# Fitting a nanobody to a bacterial transcriptional repressor

A phenylalanine on a β-strand stood out in this site on a bacterial transcriptional repressor, a surface otherwise built from helices and loops. In the starting model, a nanobody pressed nonpolar side chains from CDR1 and CDR2 against that ring, while CDR3 reached toward charged loops.

Target sequence: MKMMTTAQLSDYLKAKGVRPSAQRIAILRYLMENPVHPTVEKIHEALVHDMPSLSLTTVYNTLNCLVAADCGVTMLTPDSRNAHFDFIEHPHAHTYCRSCGAIMDMELGGALSGDDCRGGFHVERVDVCYRGLCSDCYAKLN

Starting nanobody: DVQLQESGGGLVQAGGSLRLSCAASGSILAIFNIGWWRQAPGKEREFVARIMMGSLTDLADSVKGRFTISIDSAENTLALQMNRLKPEDTAVYYCFAYDRRDYWGQGTQVTVSS

Predicted starting complex, target first:
Amino acid sequence: MKMMTTAQLSDYLKAKGVRPSAQRIAILRYLMENPVHPTVEKIHEALVHDMPSLSLTTVYNTLNCLVAADCGVTMLTPDSRNAHFDFIEHPHAHTYCRSCGAIMDMELGGALSGDDCRGGFHVERVDVCYRGLCSDCYAKLN
Amino acid sequence: DVQLQESGGGLVQAGGSLRLSCAASGSILAIFNIGWWRQAPGKEREFVARIMMGSLTDLADSVKGRFTISIDSAENTLALQMNRLKPEDTAVYYCFAYDRRDYWGQGTQVTVSS
Repeated sequence: MKMMTTAQLSDYLKAKGVRPSAQRIAILRYLMENPVHPTVEKIHEALVHDMPSLSLTTVYNTLNCLVAADCGVTMLTPDSRNAHFDFIEHPHAHTYCRSCGAIMDMELGGALSGDDCRGGFHVERVDVCYRGLCSDCYAKLN
Repeated sequence: DVQLQESGGGLVQAGGSLRLSCAASGSILAIFNIGWWRQAPGKEREFVARIMMGSLTDLADSVKGRFTISIDSAENTLALQMNRLKPEDTAVYYCFAYDRRDYWGQGTQVTVSS
């Protein structure tokens, strides 16, 4: 992915109705550059060296803001206790292993569409996830 | 909901130019990913160009140097300027957006004659 400038990220956040800040831009940039499904703690650890006043609470609140404003960020919940975050450039699915918590990307073979919904439902968002066991964890059960 | 309406398709001789336009509902700068795909008869739909987050552009290798993608924020439209057109550019061109889900326009035919 090409790097976006601070000005480009700021202009995008403004277009989404989000007041830009150095911390919000840094968090968004980290997600764009690091597609590893990080937790709040991982993001904080990565940024706190360069931004010593950054708190875990600020990271969490910023991520929730970015999700709520549809800034390309989504929350992934492989379990009820550990939220992960992802920057979604294009539609794809996620697999969640319930045993080890691994999150993997899975490409979809076609466009996601809300046109298949019936009863006049107006689709605004489509998320696809598969929940189960990765091959390593499945092998351990057998 | 994002609604997309293409215009500007037509017939042109090889070496010629066309400008496609896509009107979007709502602010186009707020659309996360907007761009163009094309589909030739009997082929799968293929990527042409996109703008992500209002400013980050990407073009398919086959069109780099010939096509330019841009947003006109005053008109709230996406444009695809297609120069030095080749017969292999003949396709239906779809305006496409991704903003939490896919949105597609109806498509506009571009035909490049030799």

All structures and effects on binding here were computed, not measured. Each variant was made from the best design so far, called the parent sequence. Residues are numbered sequentially along each chain, without an antibody numbering scheme.

## 1. Met53→Phe

When Met53→Phe was applied to the binder, predicted binding fell sharply. In CDR2, Met53 had nestled among the target's Met4, Tyr12, Met32 and Phe87. The variant could not be placed reliably on the target. Both side chains are hydrophobic, so the likely problem was shape: methionine can bend into spaces that a rigid ring cannot enter.

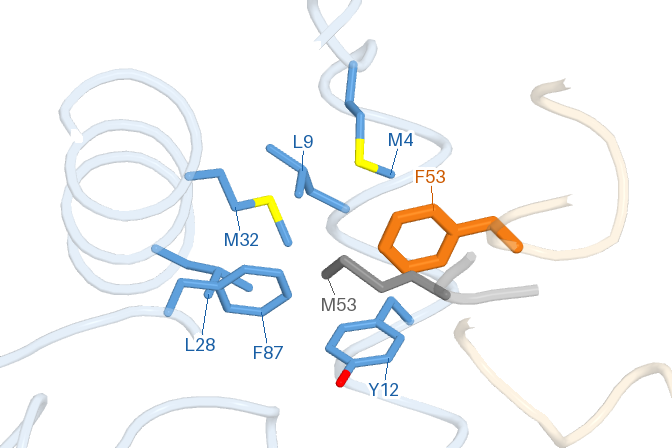
Met53→Phe, with the old side chain in gray, the new one in orange, and target residues including Met4, Tyr12, Met32 and Phe87 in blue. Here and below, any dashes link polar atoms that lie close in one sampled model; some don't hold up in repeat predictions, and the text doesn't count them.

## 2. Ala30→Ser and Met52→Ile

The predicted consequence of Ala30→Ser with Met52→Ile was greatly weakened binding. Ala30 in CDR1 had rested on target Ala15, its backbone hydrogen-bonded to Lys16, while Met52 in CDR2 had touched target Met1, Phe87 and Glu89. No dependable complex emerged. Either serine's polarity or isoleucine's branching could have been responsible.

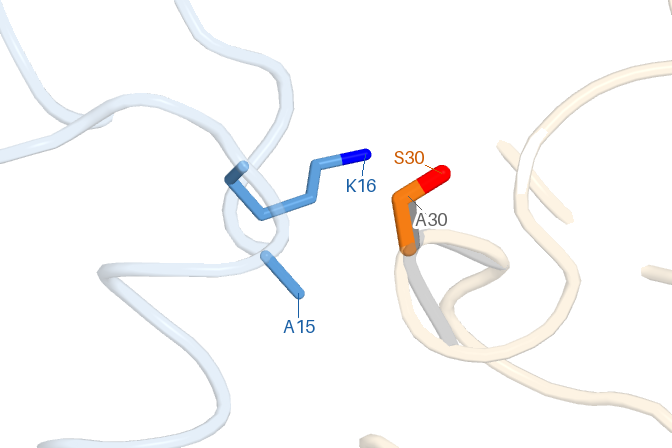
Ala30→Ser beside target Ala15 and Lys16.

## 3. Tyr98→Leu

With Tyr98→Leu, the complex was expected to form less readily. The CDR3 tyrosine had lain along the target's Ile88, His90 and Pro91, and the variant's position was uncertain. A broad, flat ring may cover this loop better than leucine can.

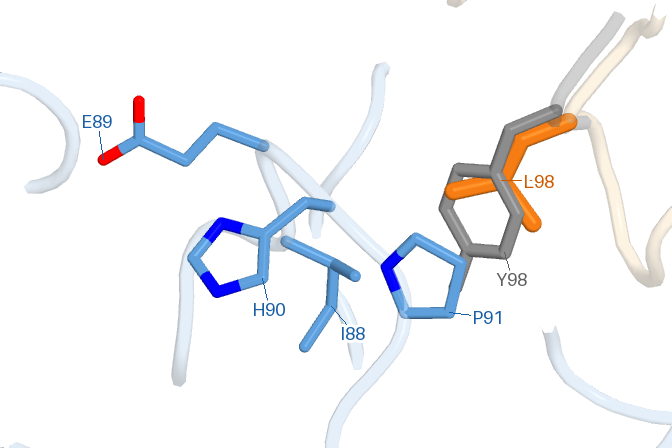
Tyr98→Leu with target Ile88, Glu89, His90 and Pro91.

## 4. Asp99→Glu

By the model's reckoning, the Asp99→Glu variant was a stronger binder than the parent sequence. Asp99 in CDR3 had only grazed the target's Lys16, Asp70 and Glu124. Glu99 formed a salt bridge with Lys16, despite lying near the like charge of Asp70. Its extra methylene may have made the lysine easier to reach. The edit was carried forward.

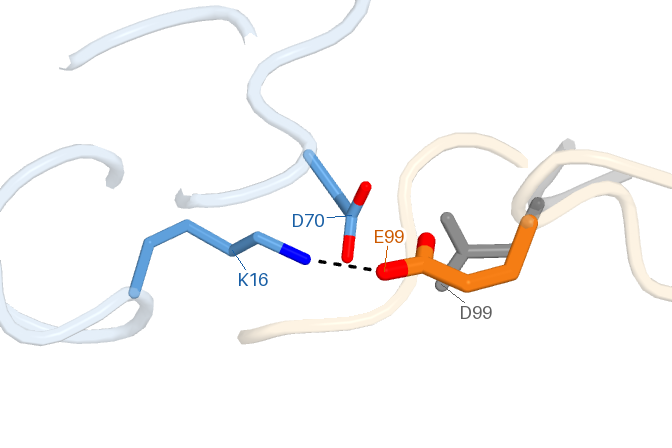
Asp99→Glu with target Lys16 and Asp70.

## 5. Leu29→Glu

What happened to predicted binding with Leu29→Glu was that it stayed about level. Both side chains at this CDR1 position merely brushed target Tyr12 and Ala15, which probably explains why adding a charge mattered so little. The parent sequence kept its leucine.

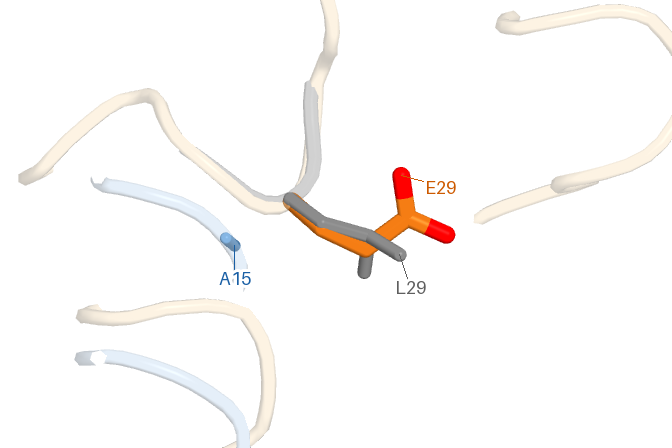
Leu29→Glu near target Ala15.

## 6. Ser55→Asp

Relative to the parent sequence, Ser55→Asp weakened the modelled association. Both residues sat against target Gln8 from CDR2, and the binder's Arg50 even gained a hydrogen bond to the backbone of target Glu89. The contacts did not explain the loss.

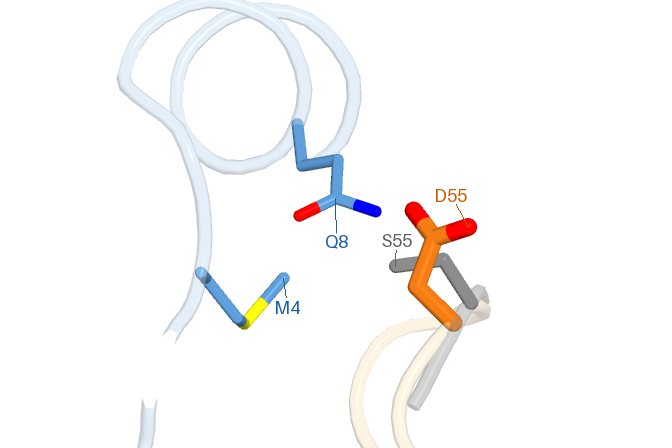
Ser55→Asp with target Met4 and Gln8.

## 7. Phe32→Val and Tyr98→Gly

When Phe32→Val and Tyr98→Gly were applied together, computed binding dropped steeply. Phe32 in CDR1 had spanned the target's Cys71, Gly72, Phe87, Ile88 and Glu89, and Tyr98 had leaned on target Ile88 and Pro91. The variant had no convincing docked arrangement, plausibly because so much packing surface disappeared at once.

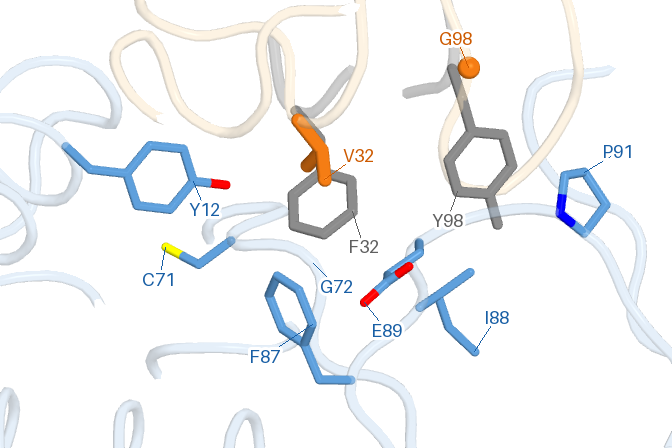
Phe32→Val and Tyr98→Gly with target residues including Cys71, Phe87, Ile88 and Pro91.

## 8. Ala30→Leu and Arg101→Lys

The consequence of Ala30→Leu plus Arg101→Lys was much weaker predicted binding. Leu30 kept alanine's contacts and added packing against target Lys16. In CDR3, Lys101 retained arginine's contact with target Glu124 and its hydrogen bond to the Val123 backbone. It gained a salt bridge to target Asp116 but stopped packing against Val123 and Arg125. That lost packing may have mattered, although neither edit was tested alone.

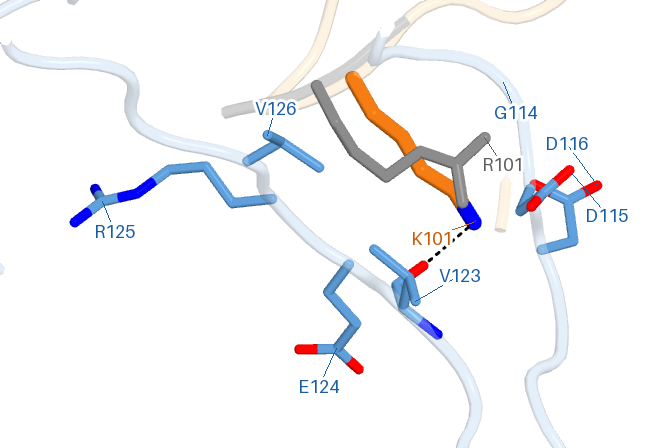
Arg101→Lys with target residues including Asp116, Val123, Glu124 and Arg125.

## 9. Glu99→Arg and Arg101→Ser

After Glu99→Arg and Arg101→Ser, the complex was predicted to form far less readily. No trustworthy pose was found, but the old contacts suggested possible reasons. Arginine put a positive charge where Glu99 had paired with target Lys16, and serine was probably too short to replace Arg101 along target Val123, Glu124 and Arg125.

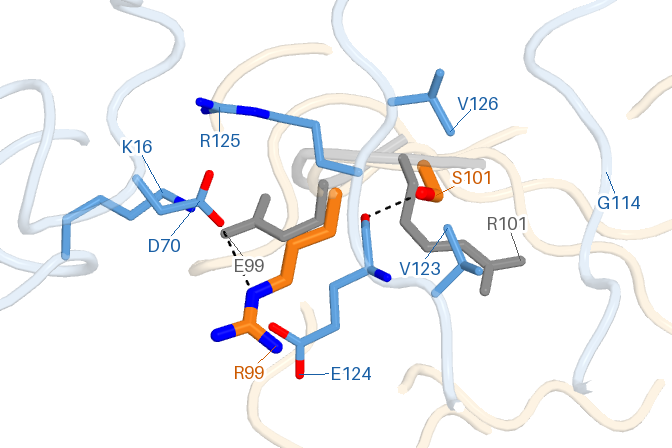
Glu99→Arg and Arg101→Ser with target residues including Lys16, Asp70, Val123 and Arg125.

## 10. Met52→Leu and Tyr103→Glu

The model judged the variant with Met52→Leu and Tyr103→Glu a stronger binder than the parent sequence. Met52 had touched target Met1 and Phe87, whereas Leu52 settled against Phe87 and Glu89. In CDR3, Tyr103 had skimmed target Glu124, and Glu103 found no lasting partner.

Elsewhere, the binder's Tyr98 gained packing against target Glu89 and His90, while its Arg101 slipped off target Arg125. Leucine's place in the interface made it the likelier contributor, though this pair could not establish that. Both edits were carried forward.

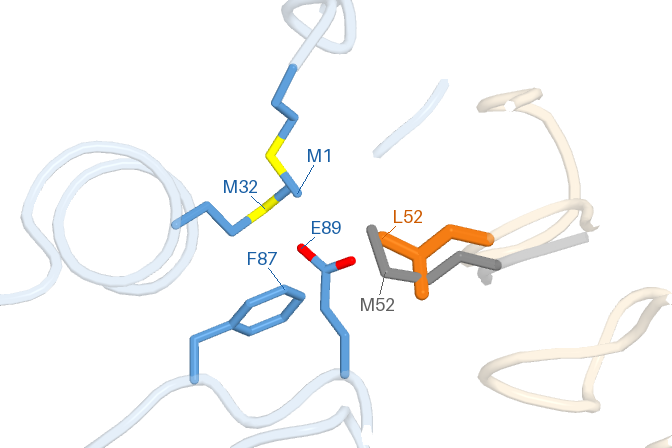
Met52→Leu with target Met1, Met32, Phe87 and Glu89.

## 11. Leu52→Met

With the reversal Leu52→Met, predicted binding went down. Methionine still touched target Phe87 and Glu89, but the binder's Tyr98 lost contact with target His90. Because Glu103 stayed in place, this variant isolated a preference for leucine, whose less flexible side chain may have steadied the neighbouring packing. Leu52 was retained.

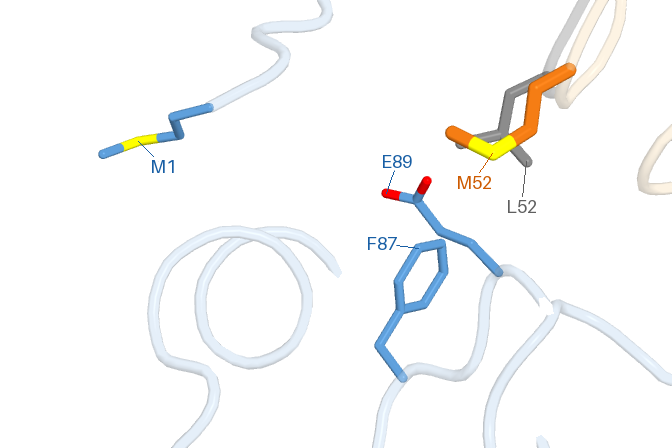
Leu52→Met with target Met1, Phe87 and Glu89.

## 12. Phe32→Leu, Ser55→Leu and Arg101→Trp

Compared with the parent sequence, Phe32→Leu, Ser55→Leu and Arg101→Trp greatly weakened the predicted association. They altered, respectively, the packing around target Phe87, the contact with target Gln8, and the residue hydrogen-bonded to target Val123. With changes in every CDR and no reliable complex to inspect, the cause remained unresolved.

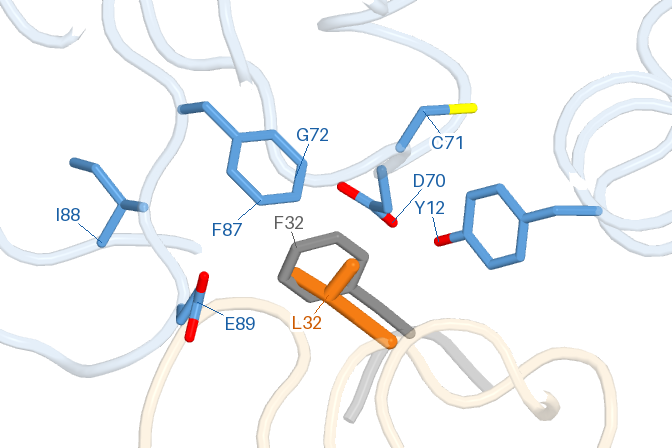
Phe32→Leu with target residues including Cys71, Gly72, Phe87 and Glu89.

## 13. Gly54→Asp

Applying Gly54→Asp sent computed binding far down. Gly54, next to Met53 in CDR2, had made only glancing contact with target Tyr12, and the variant could not be docked with confidence. There may have been no room for a charged side chain, or the loop may have needed glycine's backbone freedom.

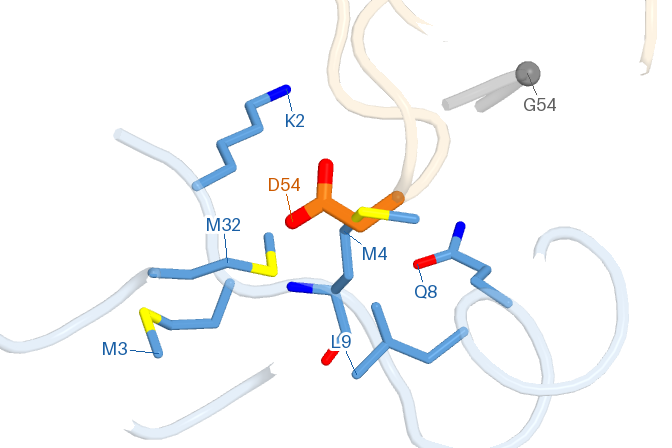
Gly54→Asp laid onto the parent sequence's pose, with target residues including Met4, Gln8, Leu9 and Met32.

## 14. Ser55→Ile and Tyr98→Asp

The expected result of Ser55→Ile with Tyr98→Asp was severely weakened binding. Ser55 had adjoined target Gln8, and Tyr98 had covered target Glu89, His90 and Pro91. The new pose was uncertain. Swapping the ring for a negative charge near Glu89 was a plausible cause, although isoleucine's bulk could also have contributed.

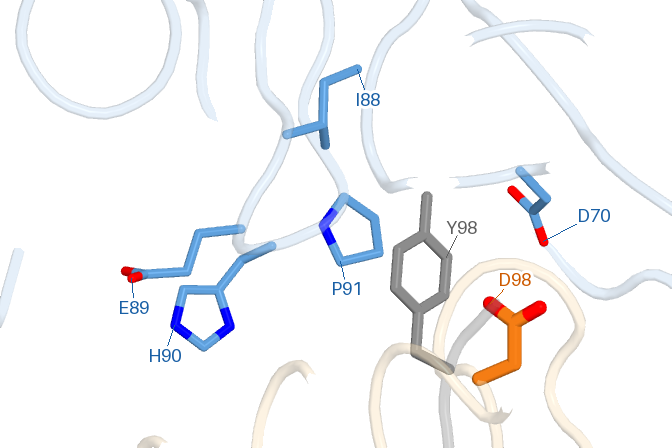
Tyr98→Asp with target Asp70, Ile88, Glu89, His90 and Pro91.

## 15. Glu99→Asp and Asp102→Phe

Once the binder underwent Glu99→Asp and Asp102→Phe, its complex was predicted to form less readily. Asp99 kept the salt bridge to target Lys16, so the shorter acid could reach it too. Phe102 in CDR3 touched target Pro91, as aspartate had. The binder's Arg101 lost its packing against target Glu124, hinting at a shift in CDR3 that either edit could have caused.

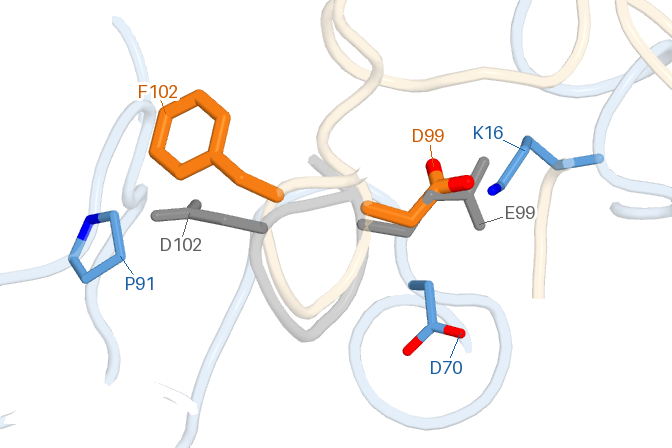
Glu99→Asp and Asp102→Phe with target Lys16, Asp70 and Pro91.

## 16. Leu29→Glu, Phe32→Ile and Glu103→Tyr

By the model's estimate, Leu29→Glu, Phe32→Ile and Glu103→Tyr together made a stronger binder than the parent sequence. Ile32 kept target Phe87 and Glu89 but gave up Cys71, Gly72 and Ile88. Glu29 remained at the fringe, and Tyr103 lightly brushed target Val123 and Glu124.

The gains appeared elsewhere in the binder. Asn33 added a hydrogen bond to target Glu89, Arg100 paired backbone to backbone with target Val126, and Arg101 returned to target Arg125, although Leu52 left target Phe87. The nanobody may have seated itself better overall, but no single edit could be credited. All three were carried forward.

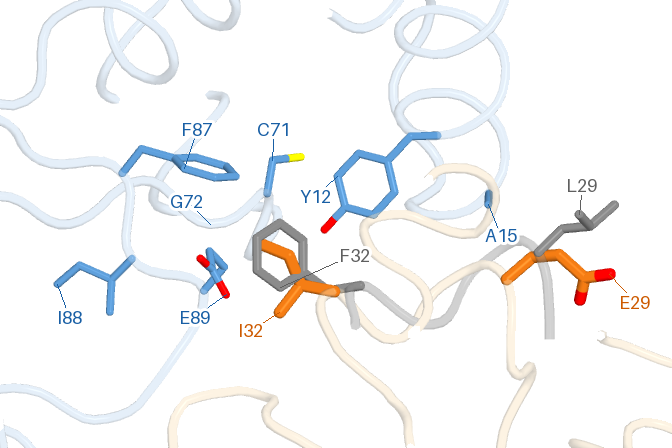
Phe32→Ile and Leu29→Glu with target residues including Tyr12, Ala15, Phe87 and Glu89.

## 17. Ile32→Tyr and Glu99→Phe

What happened with Ile32→Tyr and Glu99→Phe was that predicted binding plunged. Tyrosine put a larger, hydroxyl-bearing group where Ile32 had met target Phe87 and Glu89, and phenylalanine removed the charge that had paired with target Lys16. Either might explain why the variant lacked a well-defined pose.

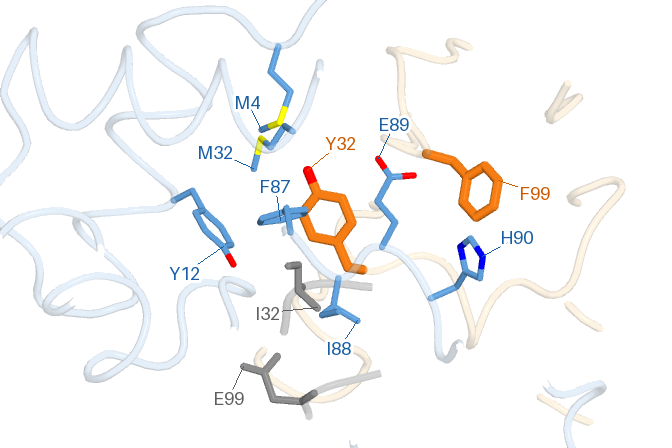
Ile32→Tyr and Glu99→Phe with target residues including Tyr12, Phe87, Ile88 and Glu89.

## 18. Ile32→Tyr, Met53→Glu and Leu56→Ile

Relative to the parent sequence, Ile32→Tyr, Met53→Glu and Leu56→Ile sharply weakened the modelled association. No credible complex resulted. Placing a charge among the target's Met4, Tyr12, Met32 and Phe87 was probably costly. However, the other edits replaced residues touching target Phe87, Glu89 and Lys2, so they may have shared the blame.

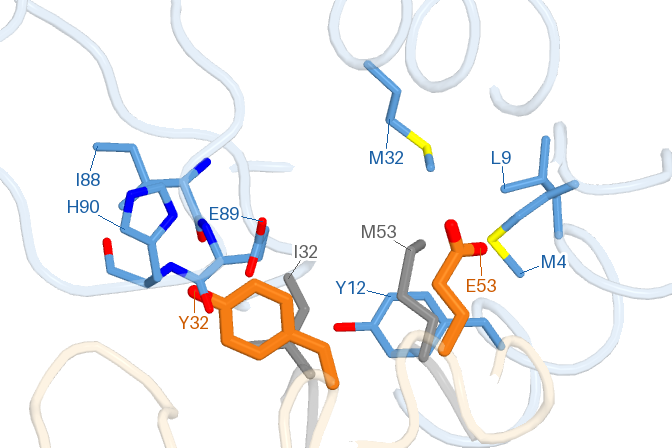
Met53→Glu and Ile32→Tyr laid onto the parent sequence's pose, with target residues including Met4, Tyr12, Met32 and Glu89.

## What this target wants from a binder

The best design was variant 16, predicted to bind far better than the starting nanobody, with a confidently modelled interface. Its net edits were Leu29→Glu, Phe32→Ile, Met52→Leu and Asp99→Glu.

Final sequence: DVQLQESGGGLVQAGGSLRLSCAASGSIEAIINIGWWRQAPGKEREFVARILMGSLTDLADSVKGRFTISIDSAENTLALQMNRLKPEDTAVYYCFAYERRDYWGQGTQVTVSS

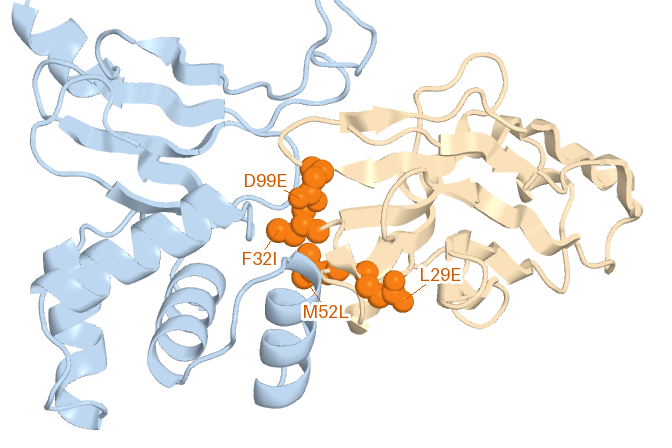
The final complex, with the target in pale blue, the binder in pale orange, and side chains that differ from the start as orange spheres.

Around target Phe87 and Glu89, the predictions favored hydrophobic side chains of particular shapes. Flexible methionine beat phenylalanine at binder position 53, and leucine beat methionine at 52. Position 32 accommodated phenylalanine or isoleucine, while tyrosine outperformed leucine at 98, along the target loop from Ile88 to Pro91.

The favored polar arrangement paired binder Glu99 with target Lys16 and laid binder Arg101 along target Val123 to Val126. The binder's Asn33 and Arg50 held target Glu89, and its Arg100 formed a salt bridge with target Asp70, although these residues were never edited.

The predictions argued against aspartate at binder positions 54 and 55. Every variant that removed Tyr98, Arg101 or the negative charge at 99 also fared worse, though mostly alongside other edits. Position 29, at the rim, accepted either a hydrophobic or an acidic side chain, but Gly54 showed that a residue making little contact was not always free to change.